# Review of a nanobody interface with glutaredoxin

The target was glutaredoxin.

Target sequence: MADDFLQETPDSTQNRIKNLVEEKPVLLFMKGNKLFPQCGFSNTAVQILESFKIDFETVDVLSDDKIREGVKLYSQWPTIPQLYVAGEFIGGSDIMIEMYQSGELGEMIEKAKADMV

Starting nanobody, numbered sequentially along the chain: QVQLVETGGGLVQPGGSLRLSCTASGFTSIILRMRWVRQAPGKGLEWLSGILVINGRTTYADSVKGRFTISRDNAKNTLYLQMNSLQPDDTAVYFCAALARLGEDTEDYENSMTYWGQGTQVTVSS

Modelled complex:
């Protein structure tokens, strides 16, 4: 219906984001999807996560403007992509690169997936 | 200008302790992440520990877990590394590094750079 215009309030958007990040052990907010990243930074983030050969979830912020703006408020972080592991905000692709190169990211992801089993 | 200055290095006997400090100054934007890295004589760089400033999350390399503790004093903009149970193979130059925002980010642009300190020597010997 046109009256499906029951819009999320800002508080309901924050709750949706909270539920998403707490439900999934590894969650990436990105532009595009795994097959078709729409931003070089999102592509870098996907490539790093795919190197671990794990199942991770993505949210395409281009398909949901409320999530796109809401996730920046939720993390107090202005850029996309945003990585969450075990419900905690980790950073964008620049931080992921540092943590990938040190081995830190792989350890964090393995712990998060084990803890949620 | 942007500076990271490490202090607290020196000579210590095996089993001893040292506390390193890294004071950040001249940053006009936020520091995102800080870490400690060392370089032993004739070796490459070895990452030791990191802290994400926004939430305080810490991580450690297996080689130092349980012996080293990273912490940060936000008010002083100072990073610490408490090193306990030091052994001769901990002898190295210890560096502080910071990932900081260079300017205002846009949604699509991660505008950051890593800065390094000059290092402080730690020598563990009897």

All structures and outcomes here were computed, so each ranking reflects a prediction and not a laboratory measurement.

## CDR1 and CDR2 around target W77, I90 and E98

Round 1 changed the binder's L to W at position 52 and L to P at position 99, for a large predicted loss. In the starting design, L52 in CDR2 rested against target I90, and L99 in CDR3 against target D94. The variant could not be placed reliably on the target. Tryptophan's bulk or proline's backbone restriction may have been responsible.

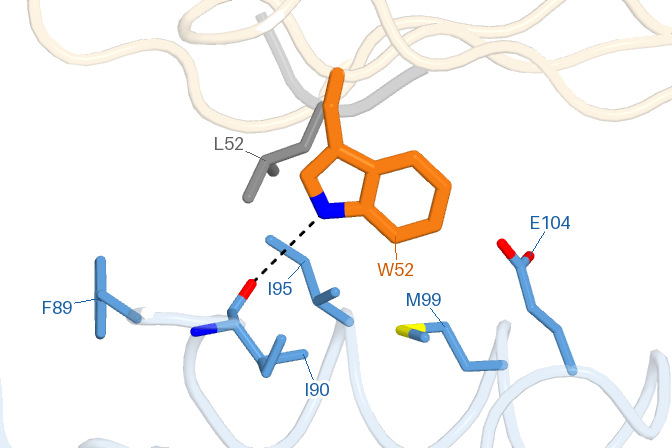
L to W at binder position 52 near target F89, I90 and I95, with the old side chain gray, the new one orange and target residues blue. The close-ups each come from a single predicted structure, whose polar contacts are dashed; the discussion ignores those that don't recur across predictions.

Round 2, R to N at position 33, ranked far worse. Binder R33 had formed salt bridges with target E98 and E104, and no dependable binding arrangement emerged without it. A short, neutral asparagine presumably could not engage both acids.

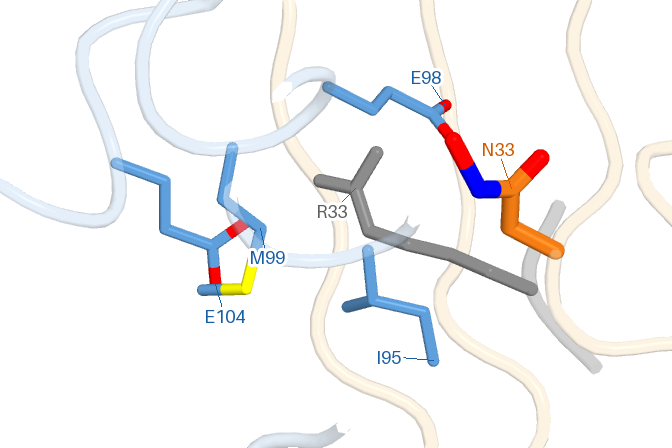
R to N at binder position 33, with target I95, E98, M99 and E104.

Round 3 combined I to V at position 54 with D to P at position 105 and was predicted to bind far better, becoming the baseline. Binder I54 had only grazed the target, whereas the smaller V54 settled against target Q76 and W77, and binder L52 also reached W77. P105 lay against target T79, as the aspartate had. A closer CDR2 fit or a stiffer CDR3 could explain the gain, but neither replacement was tested alone.

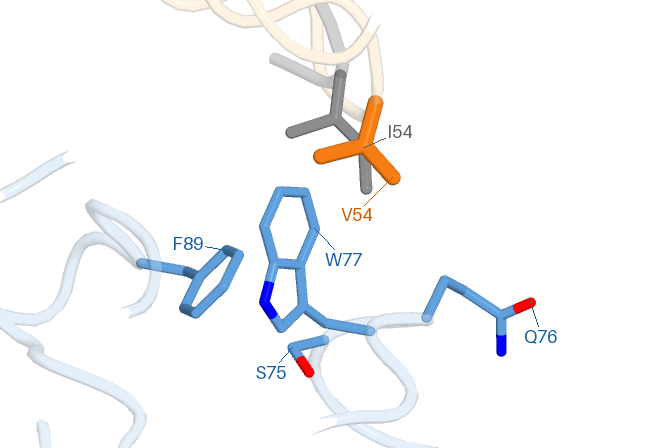
I to V at binder position 54, with target S75, Q76, W77 and F89.

## The basic patch at target K31 and the other loop contacts

In round 4, S to Y at position 29 and E to D at position 107 left the ranking essentially unchanged, and the baseline was retained. Neither residue at position 29 made a lasting target contact. Binder D107 preserved the salt bridges to target K31, R68 and K72 and the backbone hydrogen bond to I80, although the shorter side chain no longer packed against K31, R68 or I80.

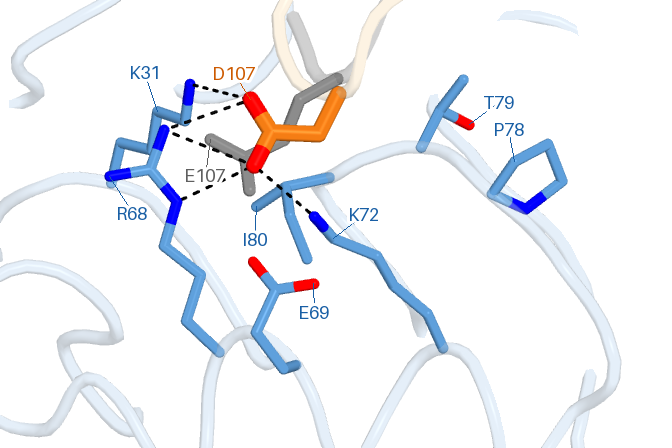
E to D at binder position 107, with target K31, R68, K72 and I80.

Round 5 paired R to L at position 35 with E to D at position 107 and was predicted to destabilize the complex severely. Binder R35 had lain against target E98 in a salt bridge, which leucine cannot form. Losing that charge pair was a plausible cause, but the variant's placement was too uncertain to show new contacts.

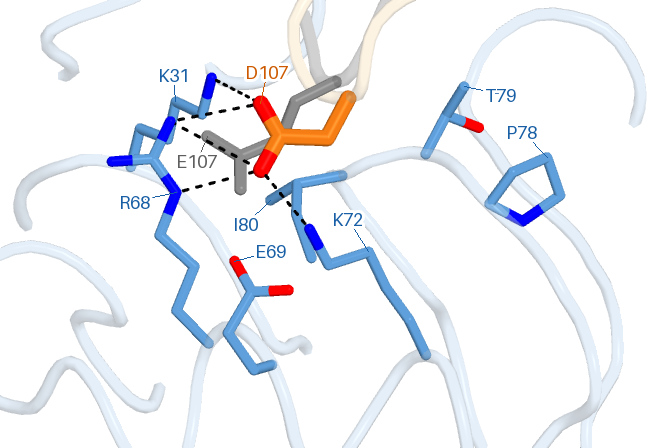
E to D at binder position 107, near target K31, R68, E69 and K72.

Round 6 introduced V to M at position 54 and Y to V at position 109, and it ranked far worse. M54 touched target W77 and F89 instead of Q76 and W77, while V109 scarcely reached target F41, against which the tyrosine had packed. Binder L52 also shifted from target W77 and F89 to I90. Either the rearranged CDR2 or the poorer coverage of F41 could have contributed.

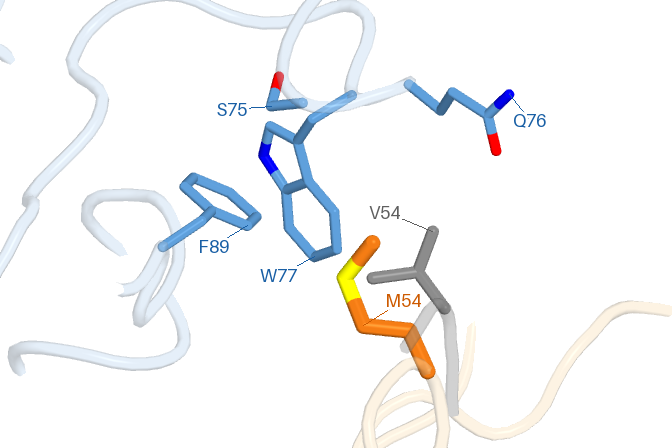
V to M at binder position 54, with target Q76, W77 and F89.

In round 7, L to P at position 32 and E to D at position 107 brought a large predicted loss. P32 still met target W77 and D107 kept its salt bridges. Binder V54 lost its contact with W77, while binder R101 gained a salt bridge to target D94. These modest shifts did not account well for the loss, though proline may have strained CDR1.

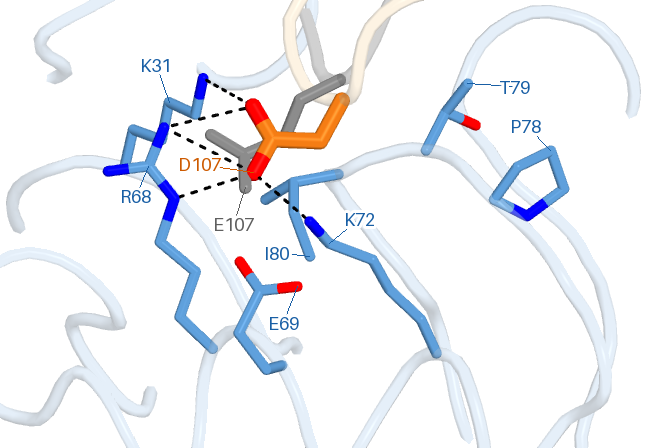
E to D at binder position 107, beside target K31, R68, K72 and I80.

Round 8, with R to S at position 35 and R to K at position 57, was predicted to bind far worse. S35 had no persistent target contact, leaving the arginine's bridge to target E98 unreplaced. K57 formed a salt bridge with target E88 where R57 had only packed, but CDR2 lost contacts with target Q76 and W77. As in round 5, removal of R35 was a likely contributor.

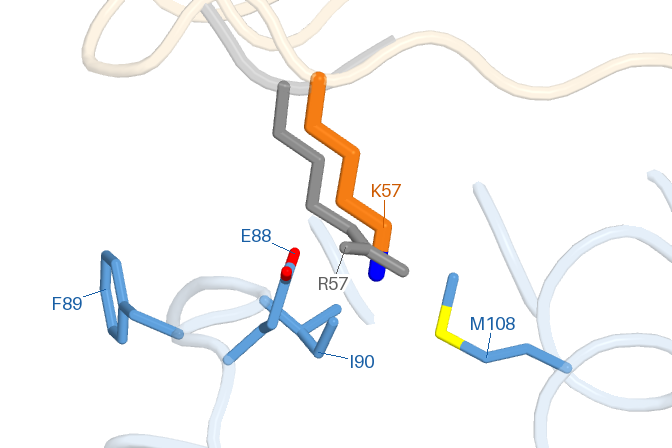
R to K at binder position 57, with target E88, F89, I90 and M108.

Round 9 tested E to D at position 107 alone, and it ranked worse. The salt bridges to target K31, R68 and K72 survived, but packing against K31 and R68 did not. Glutamate's extra methylene probably fitted this basic patch better, although the preference had not shown alongside Y29 in round 4. The smaller loss here suggested that the accompanying replacements added to the losses in rounds 5 and 7.

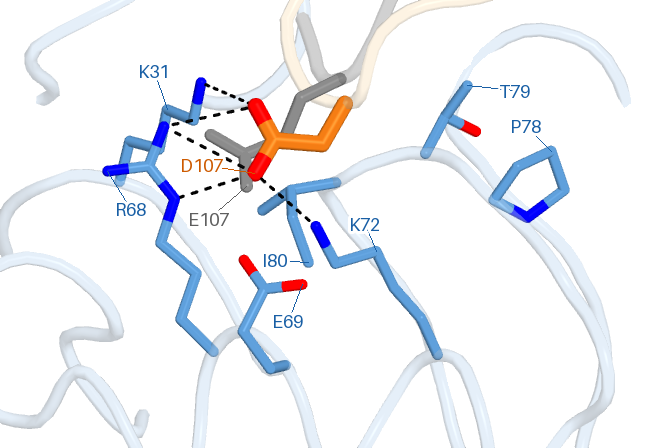
E to D at binder position 107, among target K31, R68, E69, K72 and I80.

## CDR3 at target F41, T79 and D94

Round 10 made two replacements, Y to R at position 109 and E to D at position 110, for a predicted gain that set a new baseline. R109 maintained the packing against target F41. D110 kept the hydrogen bonds to the backbone of target S93 and D94, gave up contact with F41, and exchanged a hydrogen bond to the S93 side chain for one to T79. Backbone amides at the start of a helix often welcome a carboxylate, and the shorter acid may have suited this site better.

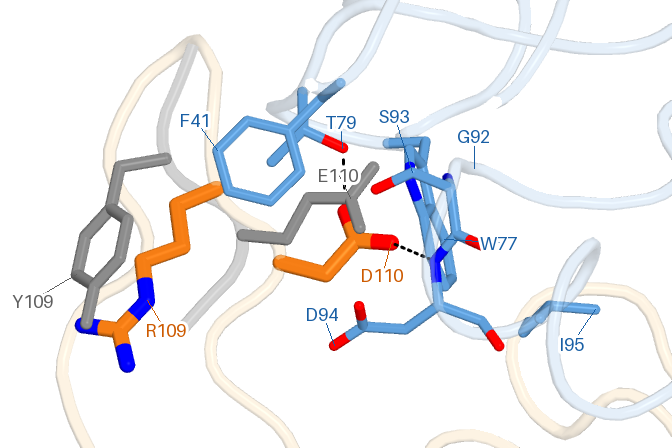
Y to R at binder position 109 and E to D at position 110, with target F41, T79, S93 and D94.

Round 11 changed D back to E at position 110, and the variant ranked far below the new baseline. Glutamate regained the hydrogen bond to target S93 but lost the one to T79, and several CDR2 contacts shifted. With binder R109 present, aspartate was therefore strongly favored. Both acids sat near the like charge of target D94, so geometry was the likelier explanation.

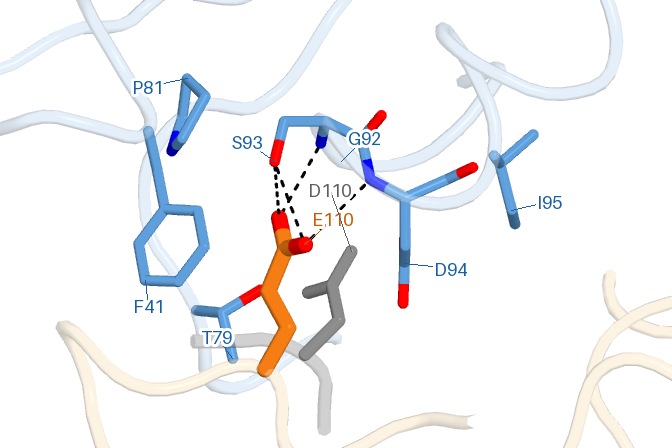
D to E at binder position 110, with target T79, G92, S93 and D94.

## Binder arginines near target P78 and E98

In round 12, R to L at position 101 was predicted to destabilize the complex greatly. Binder R101 had only brushed target W77 and P78, yet the leucine variant had no reliable placement. Those faint contacts did not explain the result.

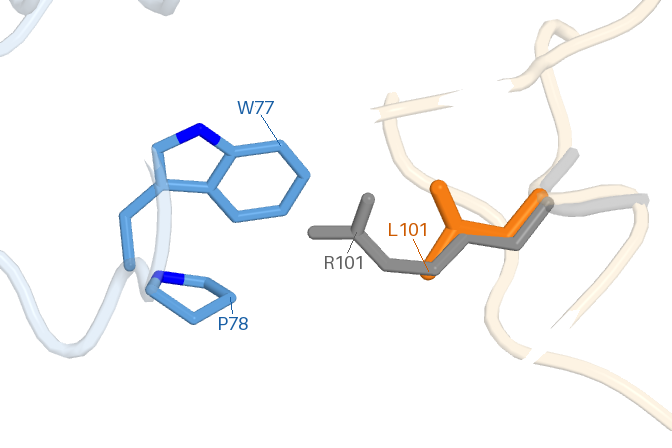
R to L at binder position 101, with target W77 and P78.

Round 13, R to N at position 35, gave a large predicted loss. N35 formed a hydrogen bond with target E98 but lacked the arginine's salt bridge and packing. This single replacement agreed with the leucine and serine variants, suggesting that E98 needed a long, positively charged partner here.

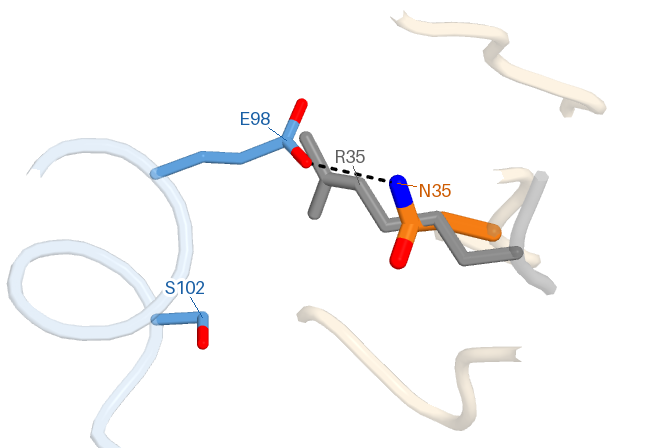
R to N at binder position 35, with target E98 and S102.

With R to Y at position 101, round 14 was predicted to bind far worse. Like the arginine, Y101 made only glancing contact, now with target W77, P78 and T79. Elsewhere, binder D108 lost packing against target K31 and C39, and binder D62 lost its salt bridge to target K111. Together with round 12, this pointed to an indirect role for R101, perhaps through loop shape or charge.

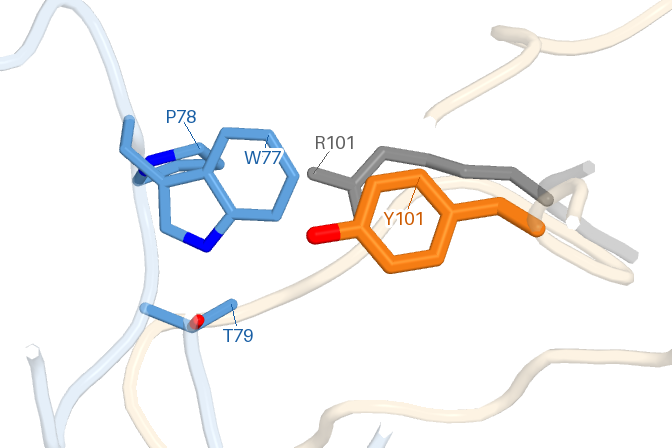
R to Y at binder position 101, with target W77, P78 and T79.

## CDR1 and the helical surface at target E98 and E104

Round 15 changed I to S at position 30, ranked better and became the baseline. Neither side chain held a steady contact with the target, although binder V54 gained packing against target F89. A small polar residue may have let the neighboring loops settle differently, but no direct contact explained the gain.

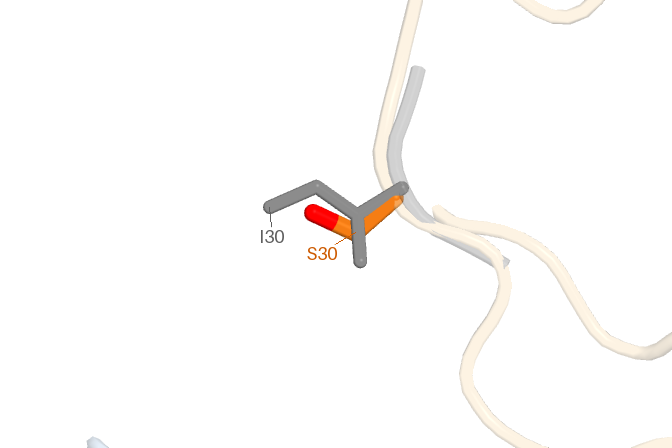
I to S at binder position 30, with no target residue close enough to be drawn.

Round 16 joined R to D at position 33 with L to W at position 52, and a large predicted loss followed. In the baseline, R33 lay against target I95 and M99 while bridging E98 and E104, and L52 touched target F89. No trustworthy arrangement was obtained for the variant. Aspartate would be expected to repel the two glutamates and tryptophan might crowd its site, but their effects could not be separated.

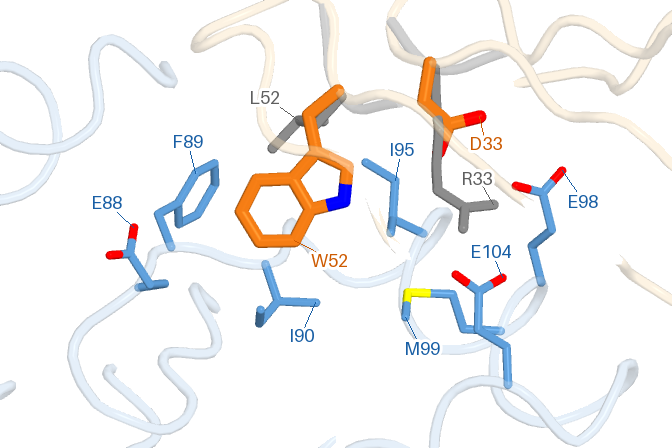
R to D at binder position 33 and L to W at position 52, laid onto the earlier design's pose, with target F89, I90, E98 and E104.

Round 17, R to Y at position 33, ranked far worse. Y33 retained the packing against target I95 and M99 and formed a hydrogen bond with E104, but both salt bridges disappeared. Binder R35 also lost its packing against target E98. Alongside the asparagine and aspartate variants, this suggested that bulk and polarity could not substitute for positive charge.

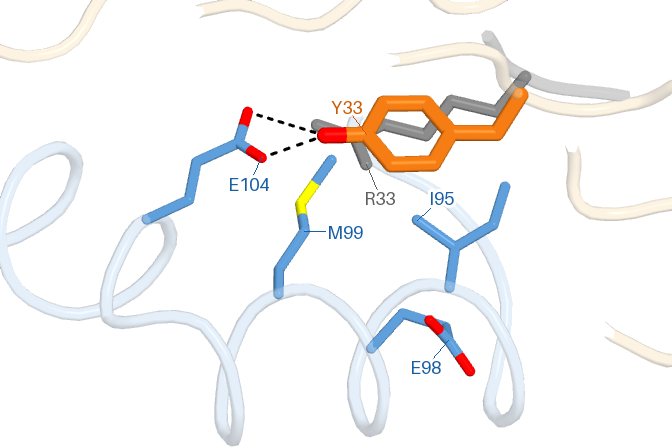
R to Y at binder position 33, with target I95, E98, M99 and E104.

## The whole interface

The best design came from round 15 and was predicted to bind far better than the start, with a confidently modelled interface. It carried S30, V54, P105, R109 and D110.

Final sequence: QVQLVETGGGLVQPGGSLRLSCTASGFTSSILRMRWVRQAPGKGLEWLSGILVVNGRTTYADSVKGRFTISRDNAKNTLYLQMNSLQPDDTAVYFCAALARLGEPTEDRDNSMTYWGQGTQVTVSS

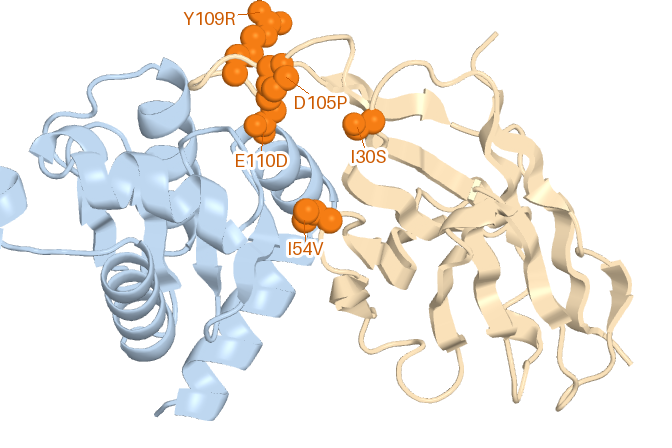
The final complex, with the target pale blue, the binder pale orange and side chains that differ from the start shown as orange spheres.

The predictions favored a binder that matched two oppositely charged areas of glutaredoxin. Arginines at binder positions 33 and 35 served the acidic surface around target E98 and E104. Acids at binder positions 107 and 108 served the basic patch of target K31, R68 and K72, with glutamate preferred at 107. At binder position 110, alongside R109, the shorter aspartate was favored against target T79 and the backbone of S93 and D94.

Around these sites, the best designs placed compact aliphatic residues, binder L32, L52 and V54, against target Q76, W77 and F89, and kept a side chain at position 109 long enough to reach target F41. Binder S30 and R101 were favored despite little direct contact, while V54 and P105 were supported only as a pair.

The predictions argued most clearly against replacing binder R33, R35 or R101, or lengthening D110. Tryptophan at binder position 52, proline at 32 or 99, methionine at 54 and valine at 109 also warranted caution, though each appeared only in paired replacements.